Q: The target is a RelE/ParE family toxin from a type II toxin-antitoxin system of Fangia hongkongensis, shown perhaps as only one domain. The binder is a 90-residue minibinder.
Target sequence: MIKTFKHKGLKQLWEHGVSRGVQQKHVEKLLSILTALDNISNEQEILTLFYRLRPHQLHGKRNSWALDVNGNWRLTFELIDGDVYIVDYRDYH
Starting binder: MRTAEEREEALRALLRRARRVRKEERRLRARLKRIVKRYQKRVSSREALYEAVEEDRRFRRLVAKYDRVMKELRIIRGMKRALAAEAERD

Computed backbone of the complex, before any changes:
């Protein structure tokens, strides 16, 4: 279950349906990813459900994951005891 | 315009639909996980895993079906919100 966000615009999108803080063209894909992310509980499900987004662990933290979403855009999060924390969405030029 | 009774029946139908769709989601997720686990035993890296599952036509078909199921759950969520908003205006 998604517990916390770092990205304010993404938080507003997920919790309230308010898309002002994200690019409109990304909204549908982000909602699909967040919906699936809210239903996962373990690492195996990250690899299974998001394989097309090439999930990988971030340097220096075992529980931190990144998904390649759109071109240079990445969604990052931490998976701890079946819950998802610190969800962020950034452009990595 | 729907009456209060019609909205309540529409909500019940939508909740039954949601239960069926969530059951299908769980079934598809289980099948996808079994396929990935089999490939994980045969490959030595995550990159090799992603390549192997991407080439598997059965896995690709199941992922496409899973994506449609997840889209359906999002649509149901929106319809529930619309019914709630309609009830507020009464």
């Amino acid at each position: 279950m998604i517990k916390t966000f770092k990205h304010k615009g993404l938080k507003q999108l997920w919790e309230h349906g308010v898309s002002r803080g994200v690019q409109q063209k990304h909204v549908e894909k982000l909602l699909s990813i967040l919906t699936a992310l809210d239903n996962i509980s373990n690492e195996q499900e990250i690899l299974t459900l998001f394989y097309r987004l090439r999930p990988h662990q971030l340097h220096g933290k075992r529980n931190s994951w990144a998904l390649d979403v759109n071109g240079n855009w990445r969604l990052t999060f931490e998976l701890i005891d079946g819950d998802v924390y610190i969800v962020d969405y950034r452009d990595y030029h | 315009m729907r009456t209060a009774e019609e909205r309540e029946e529409a909500l019940r139908a939508l909740l039954r639909r949601a239960r069926r769709v969530r059951k299908e989601e769980r079934r598809l997720r289980a099948r996808l996980k079994r396929i990935v686990k089999r490939y994980q035993k045969r490959v030595s890296s995550r990159e090799a895993l992603y390549e192997a599952v991407e080439e598997d036509r059965r896995f690709r078909r199941l992922v496409a079906k899973y994506d449609r199921v997840m889209k359906e759950l999002r649509i149901i969520r929106g319809m529930k919100r619309a019914l709630a908003a309609e009830a507020e205006r009464d």
How does this starting design sit on the toxin?

A: It lays three helices against the target. On helix 1, the binder's R29 forms a salt bridge with the target's E45 and hydrogen-bonds to the backbone of N39, while K33, V36, K37 and Q40 line up along the target's Q44, E45 and T48. On helix 2, R46 pairs with the target's E43, E47 with R54, and Y50, V53 and E54 gather around Y51. On helix 3, F59 and V63 also reach Y51, D67 pairs with R52, M70 rests against T35 and A36, R74 pairs with E28, and R77 bonds to the backbone of W14. Each effect discussed here is inferred by comparing a structure prediction model's interface scores, so poses and outcomes alike are computed, not measured. "The template" means the best design so far.

Q: Start with V36Q+E54N+M70T, one replacement on each helix. V36 touches the target's T48, E54 bonds to Y51, and M70 covers T35 and A36. Does the variant still hold onto the target as well as before?

A: No, it is predicted to hold on far less well, and the template stays unchanged. The model can't place the variant reliably, so there are no new contacts to compare. Two of the replacements put polar side chains where hydrophobic ones sat, and the third removes a negative charge. Any of these could plausibly hurt, but the round can't say which does.

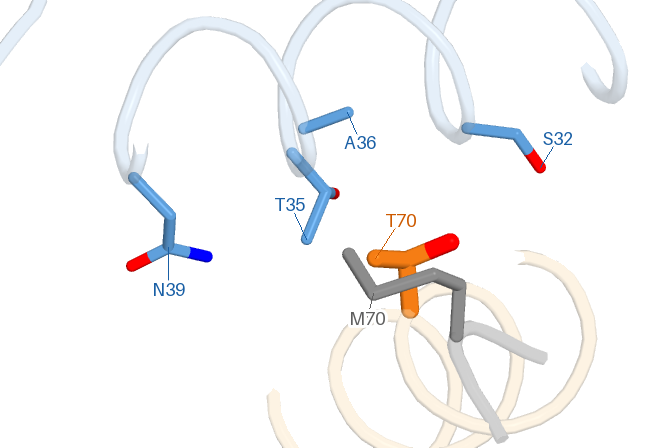
Close-up of M70T, with the old side chain gray, the new one orange, and the target's S32, T35, A36 and N39 blue. Only one of the repeated predictions is pictured each time, with dashes for its possible hydrogen bonds; the discussion ignores those that don't recur across predictions.

Q: Next is R46V on helix 2. R46 pairs with the target's E43 and lies against W65. Rank the variant against the template: which binds the target more strongly?

A: The template is predicted to bind more strongly, so R46 stays. V46 makes only slight contact with the target's L47 and P55, and both the salt bridge and the W65 contact are gone. The likely reason is charge: valine has none to offer E43.

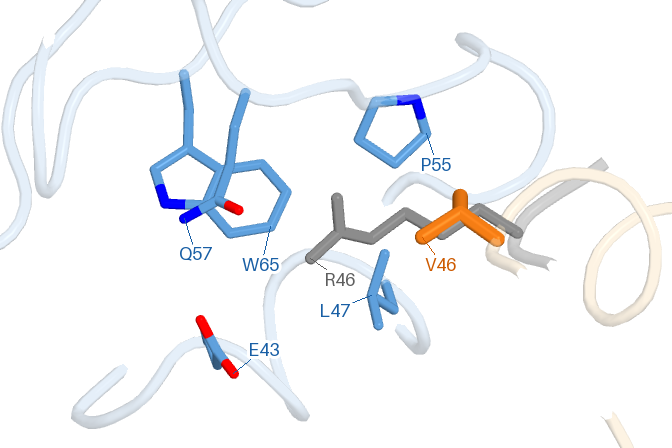
Close-up of R46V beside the target's E43, L47, P55, Q57 and W65.

Q: V53A, also on helix 2, trims a side chain that rests on the target's Y51. Good idea or bad idea for binding?

A: Neither, really; predicted binding holds steady, and the template keeps V53. A53 still lies against Y51. Alanine is smaller but also nonpolar, which probably explains why so little changes.

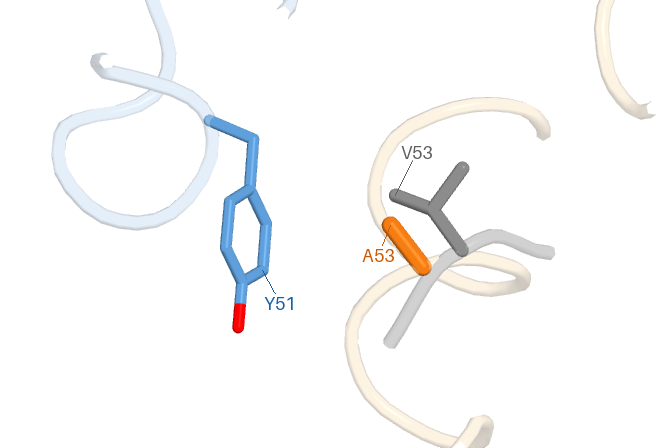
Close-up of V53A facing the target's Y51.

Q: R29Y changes the helix 1 arginine that pairs with the target's E45, bonds to the backbone of N39 and lies along L49. Following it, how does the binder compare with the template?

A: It is predicted to bind much worse, so R29 stays. The variant has no reliable pose, which leaves its new contacts unknown. Tyrosine is large enough to reach the target but carries no positive charge for E45, and that is the probable problem.

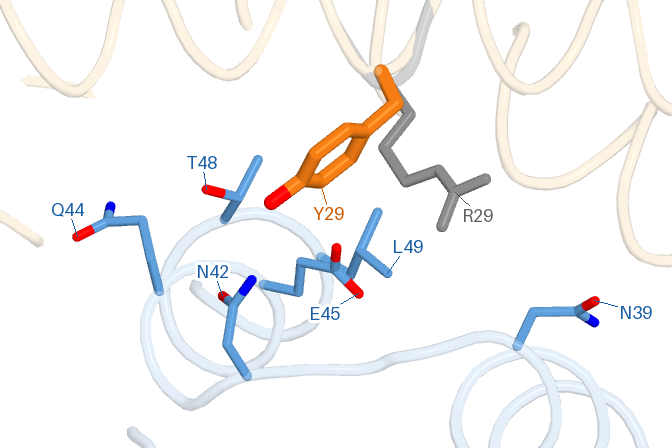
Close-up of R29Y with the target's N39, N42, Q44, E45, T48 and L49.

Q: L32A+R77M pairs a helix 1 replacement with a helix 3 one. L32 only grazes the target's T48 and L49, while R77 bonds to the backbone of W14. If both were made, would binding to the target suffer?

A: Yes, binding is predicted to suffer, and neither replacement is kept. A32 grazes T48 alone, and M77 has no lasting contact with the target. F59 gains contact with T48, evidently not enough to compensate. Methionine's side chain can't replace arginine's hydrogen bond, a plausible cause, though the two changes aren't separated.

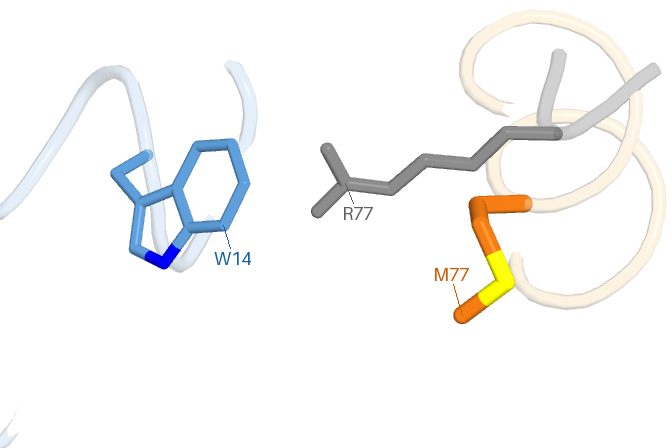
Close-up of R77M near the target's W14.

Q: Back to helix 1 with R29A, which cuts the same arginine down to a methyl group. Would it likely compromise the hold of the binder on the target?

A: Yes, it likely compromises it: the model expects weaker binding, and R29 remains in the template. Again there is no dependable pose to read. Alanine, like tyrosine, lacks the charge that pairs with the target's E45, so the same inference fits both.

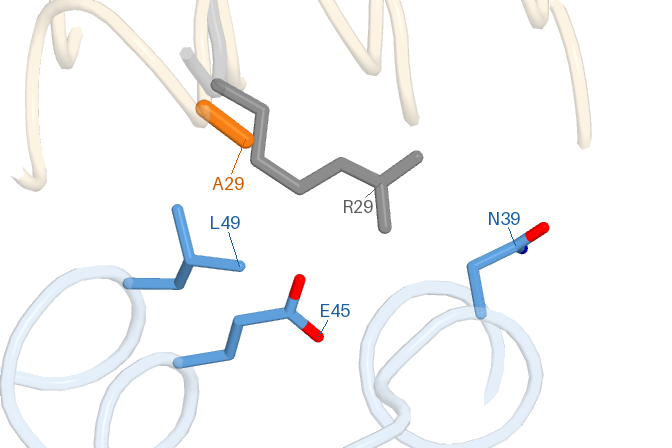
Close-up of R29A with the target's N39, E45 and L49.

Q: R81H is near the end of helix 3, where R81 has no lasting contact with the target. Does the variant still hold onto the target as well as before?

A: Yes, and even better, by prediction, so R81H is carried forward. H81 hydrogen-bonds to the backbone of the target's E15 and G17 and lies against E15, H16 and G17. An idle position now takes part in the interface. Histidine is polar as well as aromatic, which probably suits it to both kinds of contact.

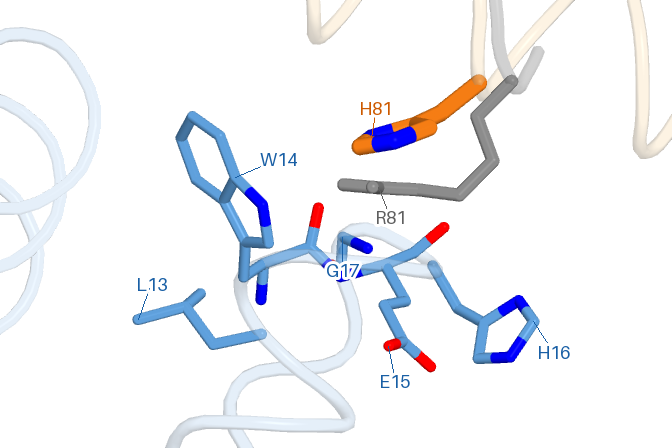
Close-up of R81H, the old binder laid onto the new pose, with the target's L13, W14, E15, H16 and G17.

Q: R29T+V53Y is next. R29 still holds the target's E45 and N39, and V53 still rests on Y51. Rank the variant against the template: which binds more strongly?

A: The template is predicted to bind far more strongly, and it stays as it is. The model gives no trustworthy placement for the variant. Threonine, like the alanine and tyrosine tried at 29, has no charge for E45, so that loss probably contributes. What tyrosine does at 53 can't be separated from it.

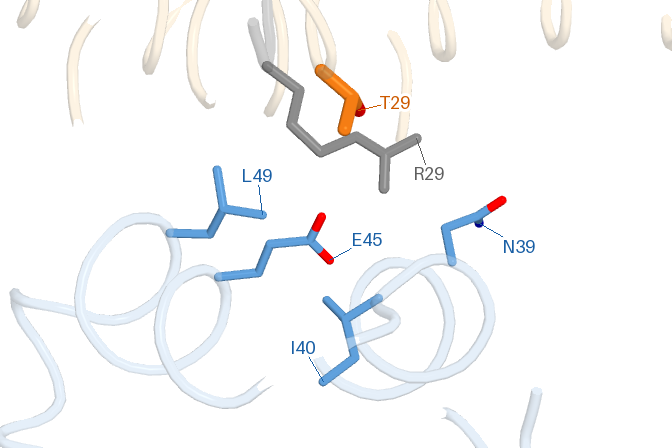
Close-up of R29T with the target's N39, I40, E45 and L49.

Q: L32F+K37G changes two helix 1 positions. L32 grazes the target's T48 and L49; K37 lies against Q44. Good idea or bad idea for binding?

A: Bad idea; binding is predicted to drop, and both replacements are left out. F32 does settle against L49, but G37 loses Q44, and the neighbouring K33 loses its contact with T48. Glycine has no side chain to reach Q44, which may be part of the cost. The pair doesn't show how much each change matters.

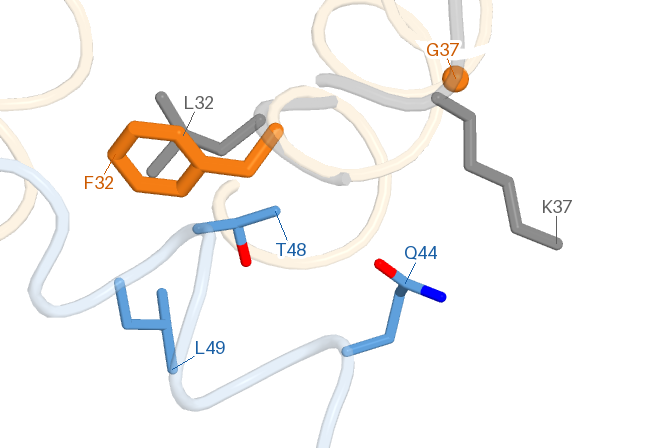
Close-up of L32F and K37G with the target's Q44, T48 and L49.

Q: K33V+Y50F swaps two polar side chains for nonpolar ones. K33 pairs with the target's E45 and touches T48. Y50 contacts L47, Y51, R54 and P55 and bonds to the backbone of P55. Following this, how does the binder compare with the template?

A: It is predicted to bind much better, and both replacements join the template. V33 gives up the salt bridge but still touches E45 and T48. F50 loses the hydrogen bond and R54, keeping L47, Y51 and P55. Elsewhere E25 gains N39 and R74 gains T35, while V63 lets go of Y51. Losing polar partners may cost little where nonpolar contact remains, but these contacts don't explain so large a gain, nor which replacement drives it.

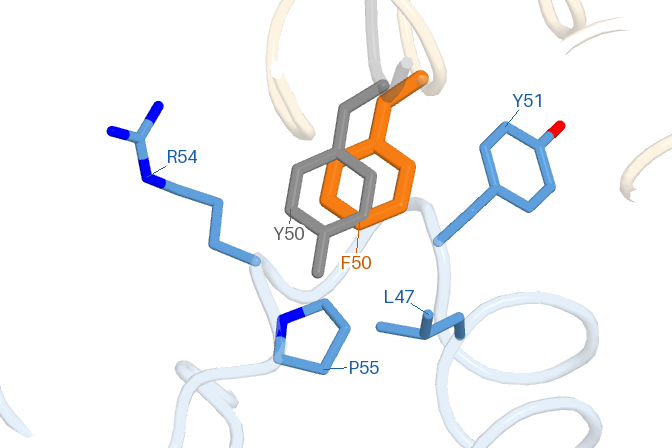
Close-up of Y50F with the target's L47, Y51, R54 and P55.

Q: R46K keeps a positive charge on helix 2. R46 pairs with the target's E43 and rests on L47 and W65. If it were made, would binding to the target suffer?

A: No, it is predicted to hold steady, and the template keeps R46. K46 gives up those contacts and hydrogen-bonds to the backbone of P55 instead. Unlike valine, lysine is charged and can still make a polar contact here, which probably softens the loss.

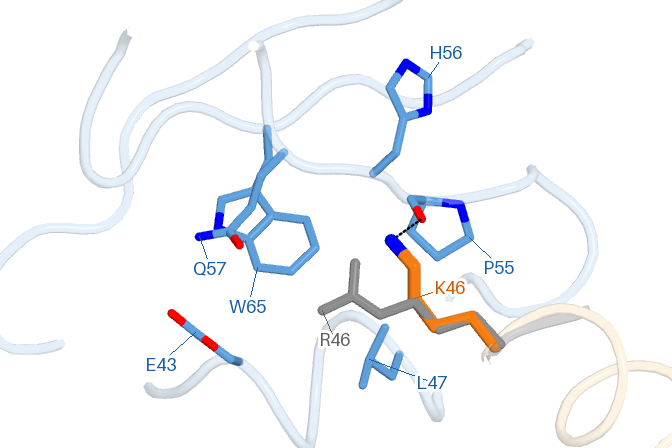
Close-up of R46K with the target's E43, L47, P55, H56, Q57 and W65.

Q: K37A+F50W+E54D combines three replacements. K37 touches the target's Q44; F50 covers L47, Y51 and P55; E54 bonds to Y51 and pairs with R52. Would this likely compromise the hold of the binder on the target?

A: Unlikely; the predicted hold stays about the same, and the template is unchanged. A37 only brushes Q44, and W50 keeps Y51 and P55 but loses L47. D54 retains every contact E54 had, presumably because it is also an acid. Small effects could be cancelling out inside the trio.

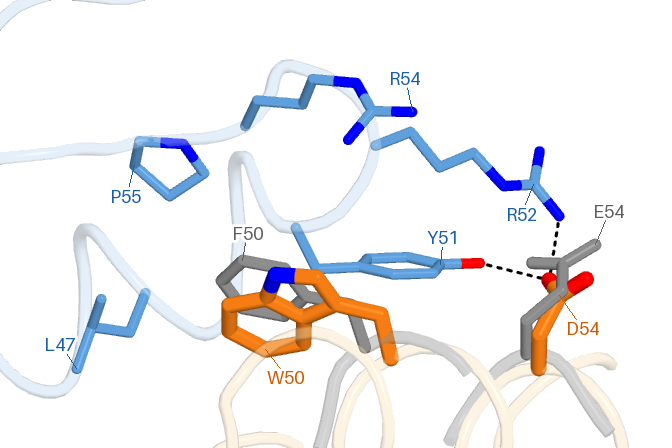
Close-up of F50W and E54D with the target's L47, Y51, R52, R54 and P55.

Q: A30K puts a long, charged side chain on helix 1, at a position with no lasting contact with the target. Does the variant still hold onto the target as well as before?

A: Yes, just as well, by prediction, and A30 stays in the template. K30 finds no lasting contact either. The position seems to face away from the interface, so its side chain has little to influence.

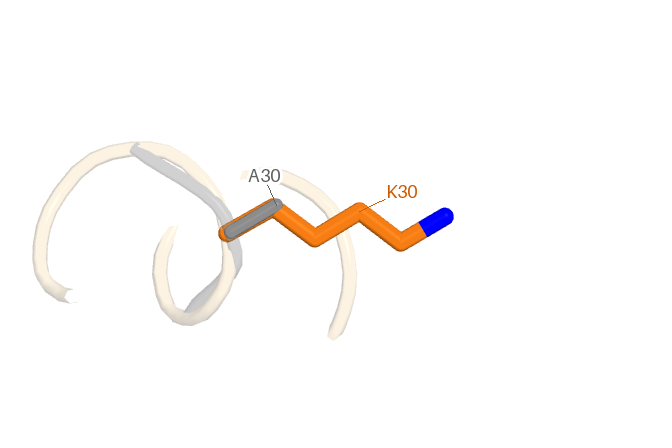
Close-up of A30K, where no target residue is near enough to be drawn.

Q: V33K+V36S+R46N returns lysine to 33 and changes two more positions. V33 touches the target's E45 and T48, V36 touches T48, and R46 pairs with E43 beside L47 and W65. Rank the variant against the template: which binds more strongly?

A: The template is predicted to bind far more strongly, and none of the three is kept. K33 has only a hydrogen bond from its own backbone to Q44. S36 bonds to Q44 and stays on T48, while N46 keeps just L47. F50 gains R54 and V63 regains Y51, but Q40 loses its bond to Q44 and R74 loses S32 and T35. Asparagine's lack of charge probably hurts opposite E43, as valine's seemed to, though the trio hides each share.

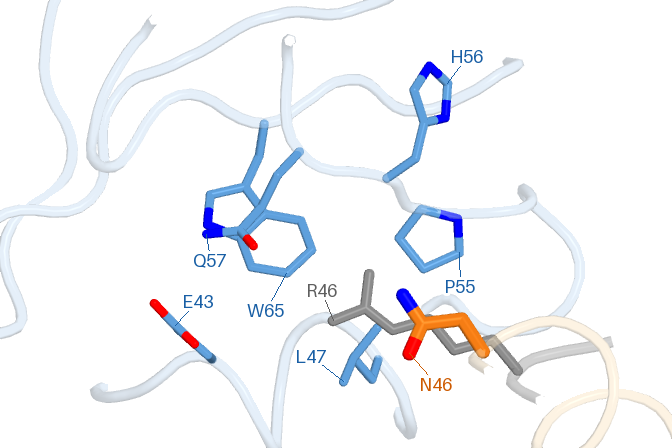
Close-up of R46N with the target's E43, L47, P55, H56, Q57 and W65.

Q: V36N+E54Y+R74H touches all three helices. V36 rests on the target's T48, E54 bonds to Y51 and pairs with R52, and R74 lies along L31, S32 and T35. Good idea or bad idea for binding?

A: Bad idea; binding is predicted to drop, and the template stands. N36 actually gains hydrogen bonds to Q44 and T48, and H74 gains one to S32 while losing T35. Y54 keeps contact with Y51 but loses its hydrogen bond and the salt bridge to R52. V63 gains Y51 and M70 gains S32, whereas R46 loses W65 and H81 loses its contact with E15's side. Tyrosine can't supply the negative charge R52 had been meeting, a possible cause among several.

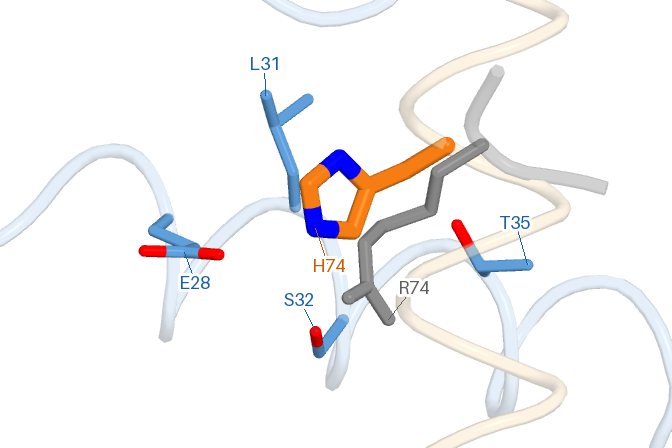
Close-up of R74H with the target's E28, L31, S32 and T35.

Q: V53L+M70I+R74A comes next. V53 rests on the target's Y51, M70 on T35 and A36, and R74 on L31, S32 and T35. Following it, how does the binder compare with the template?

A: It is predicted to bind better, and all three replacements are carried forward. L53 still covers Y51, and I70 adds S32 to T35 and A36. A74 retains only a slight touch on T35. V63 gains Y51, while E54 loses its contact with that ring but not necessarily its other bonds. The nonpolar side chains at 53 and 70 probably suit these surfaces, but the credit can't be divided.

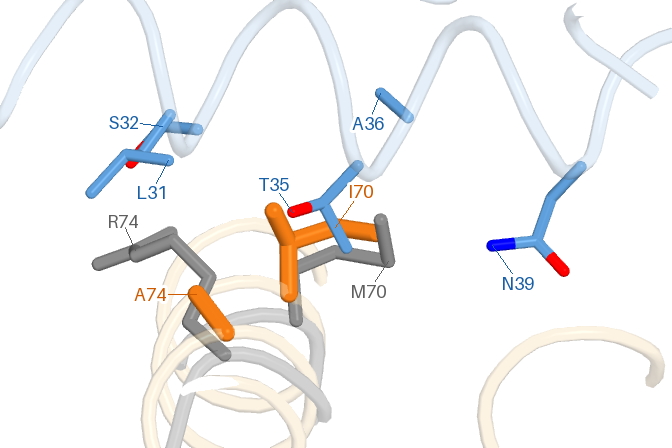
Close-up of M70I and R74A with the target's L31, S32, T35, A36 and N39.

Q: L32M+D67M puts methionine at two positions. L32 grazes the target's T48 and L49 from helix 1; D67 pairs with R52 from helix 3. If both were made, would binding to the target suffer?

A: No, it is predicted to hold steady, and the template keeps L32 and D67. M32 makes fuller contact with T48 and L49. M67 loses the salt bridge and only skims S32, while K71 gains one with E28. Gains and losses may offset each other, though that is only an inference.

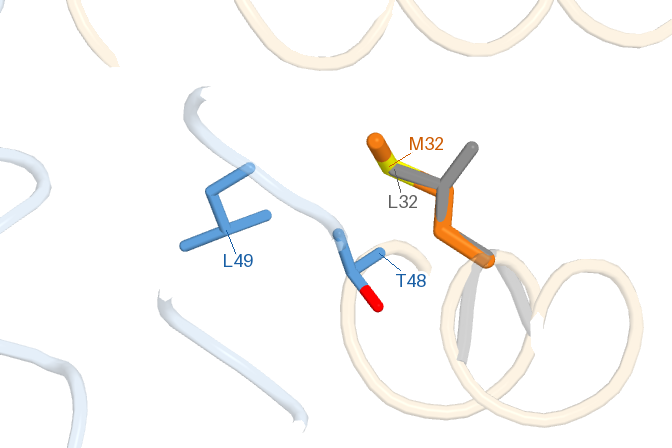
Close-up of L32M with the target's T48 and L49.

Q: Which design is the overall best, and how does it differ from the start?

A: The best is the template carrying R81H, K33V, Y50F, V53L, M70I and R74A. It is predicted to bind far better than the starting design, with a confidently modelled interface. Whether it really binds is unknown.
Final design: MRTAEEREEALRALLRRARRVRKEERRLRARLVRIVKRYQKRVSSREALFEALEEDRRFRRLVAKYDRVIKELAIIRGMKHALAAEAERD

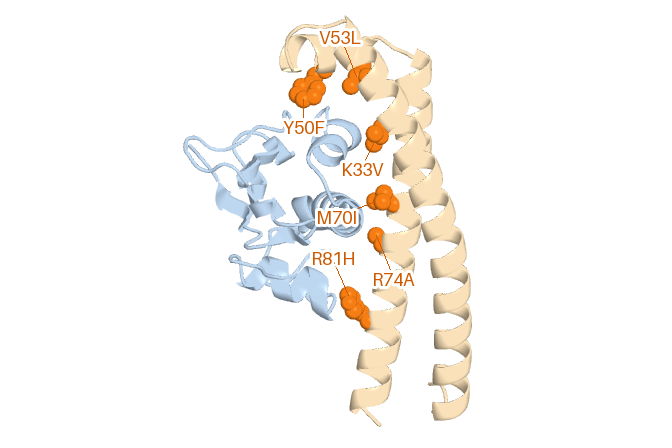
The whole final complex, target pale blue and binder pale orange, with the side chains that differ from the start as orange spheres.

Q: So what does this target want from a binder?

A: The predictions most clearly favor arginine at 29, facing the target's E45 and the backbone of N39. Alanine and tyrosine each lose there alone, and threonine loses in a pair. At 46, near E43, they favor a positive charge: arginine and lysine come out level, valine is worse, and asparagine appears in a losing trio. Histidine at 81 is the one gain isolated to a single replacement, and it works by reaching E15, H16 and G17.

Around Y51, nonpolar side chains do well. Position 53 accepts valine or alanine, and leucine there belongs to a winning trio; tyrosine appears only in a losing pair. Phenylalanine at 50 comes from a winning pair, and tryptophan there is tolerated in a neutral trio. Near T48, valine at 33 shares in a large gain and lysine's return in a large loss, while polar replacements for V36 appear only in losing groups. Against T35 and A36, isoleucine at 70 shares a win and threonine a loss.

Some lessons are weaker. An acid at 54 looks sensible, since aspartate is tolerated while asparagine and tyrosine appear in losing groups. R77 is worth keeping for W14's backbone, though methionine was tried there only alongside another change. The main things to avoid, on these predictions, are removing the charge at 29 or 46 and placing polar side chains on the nonpolar patches. An extra hydrogen bond alone is no guarantee of a better design.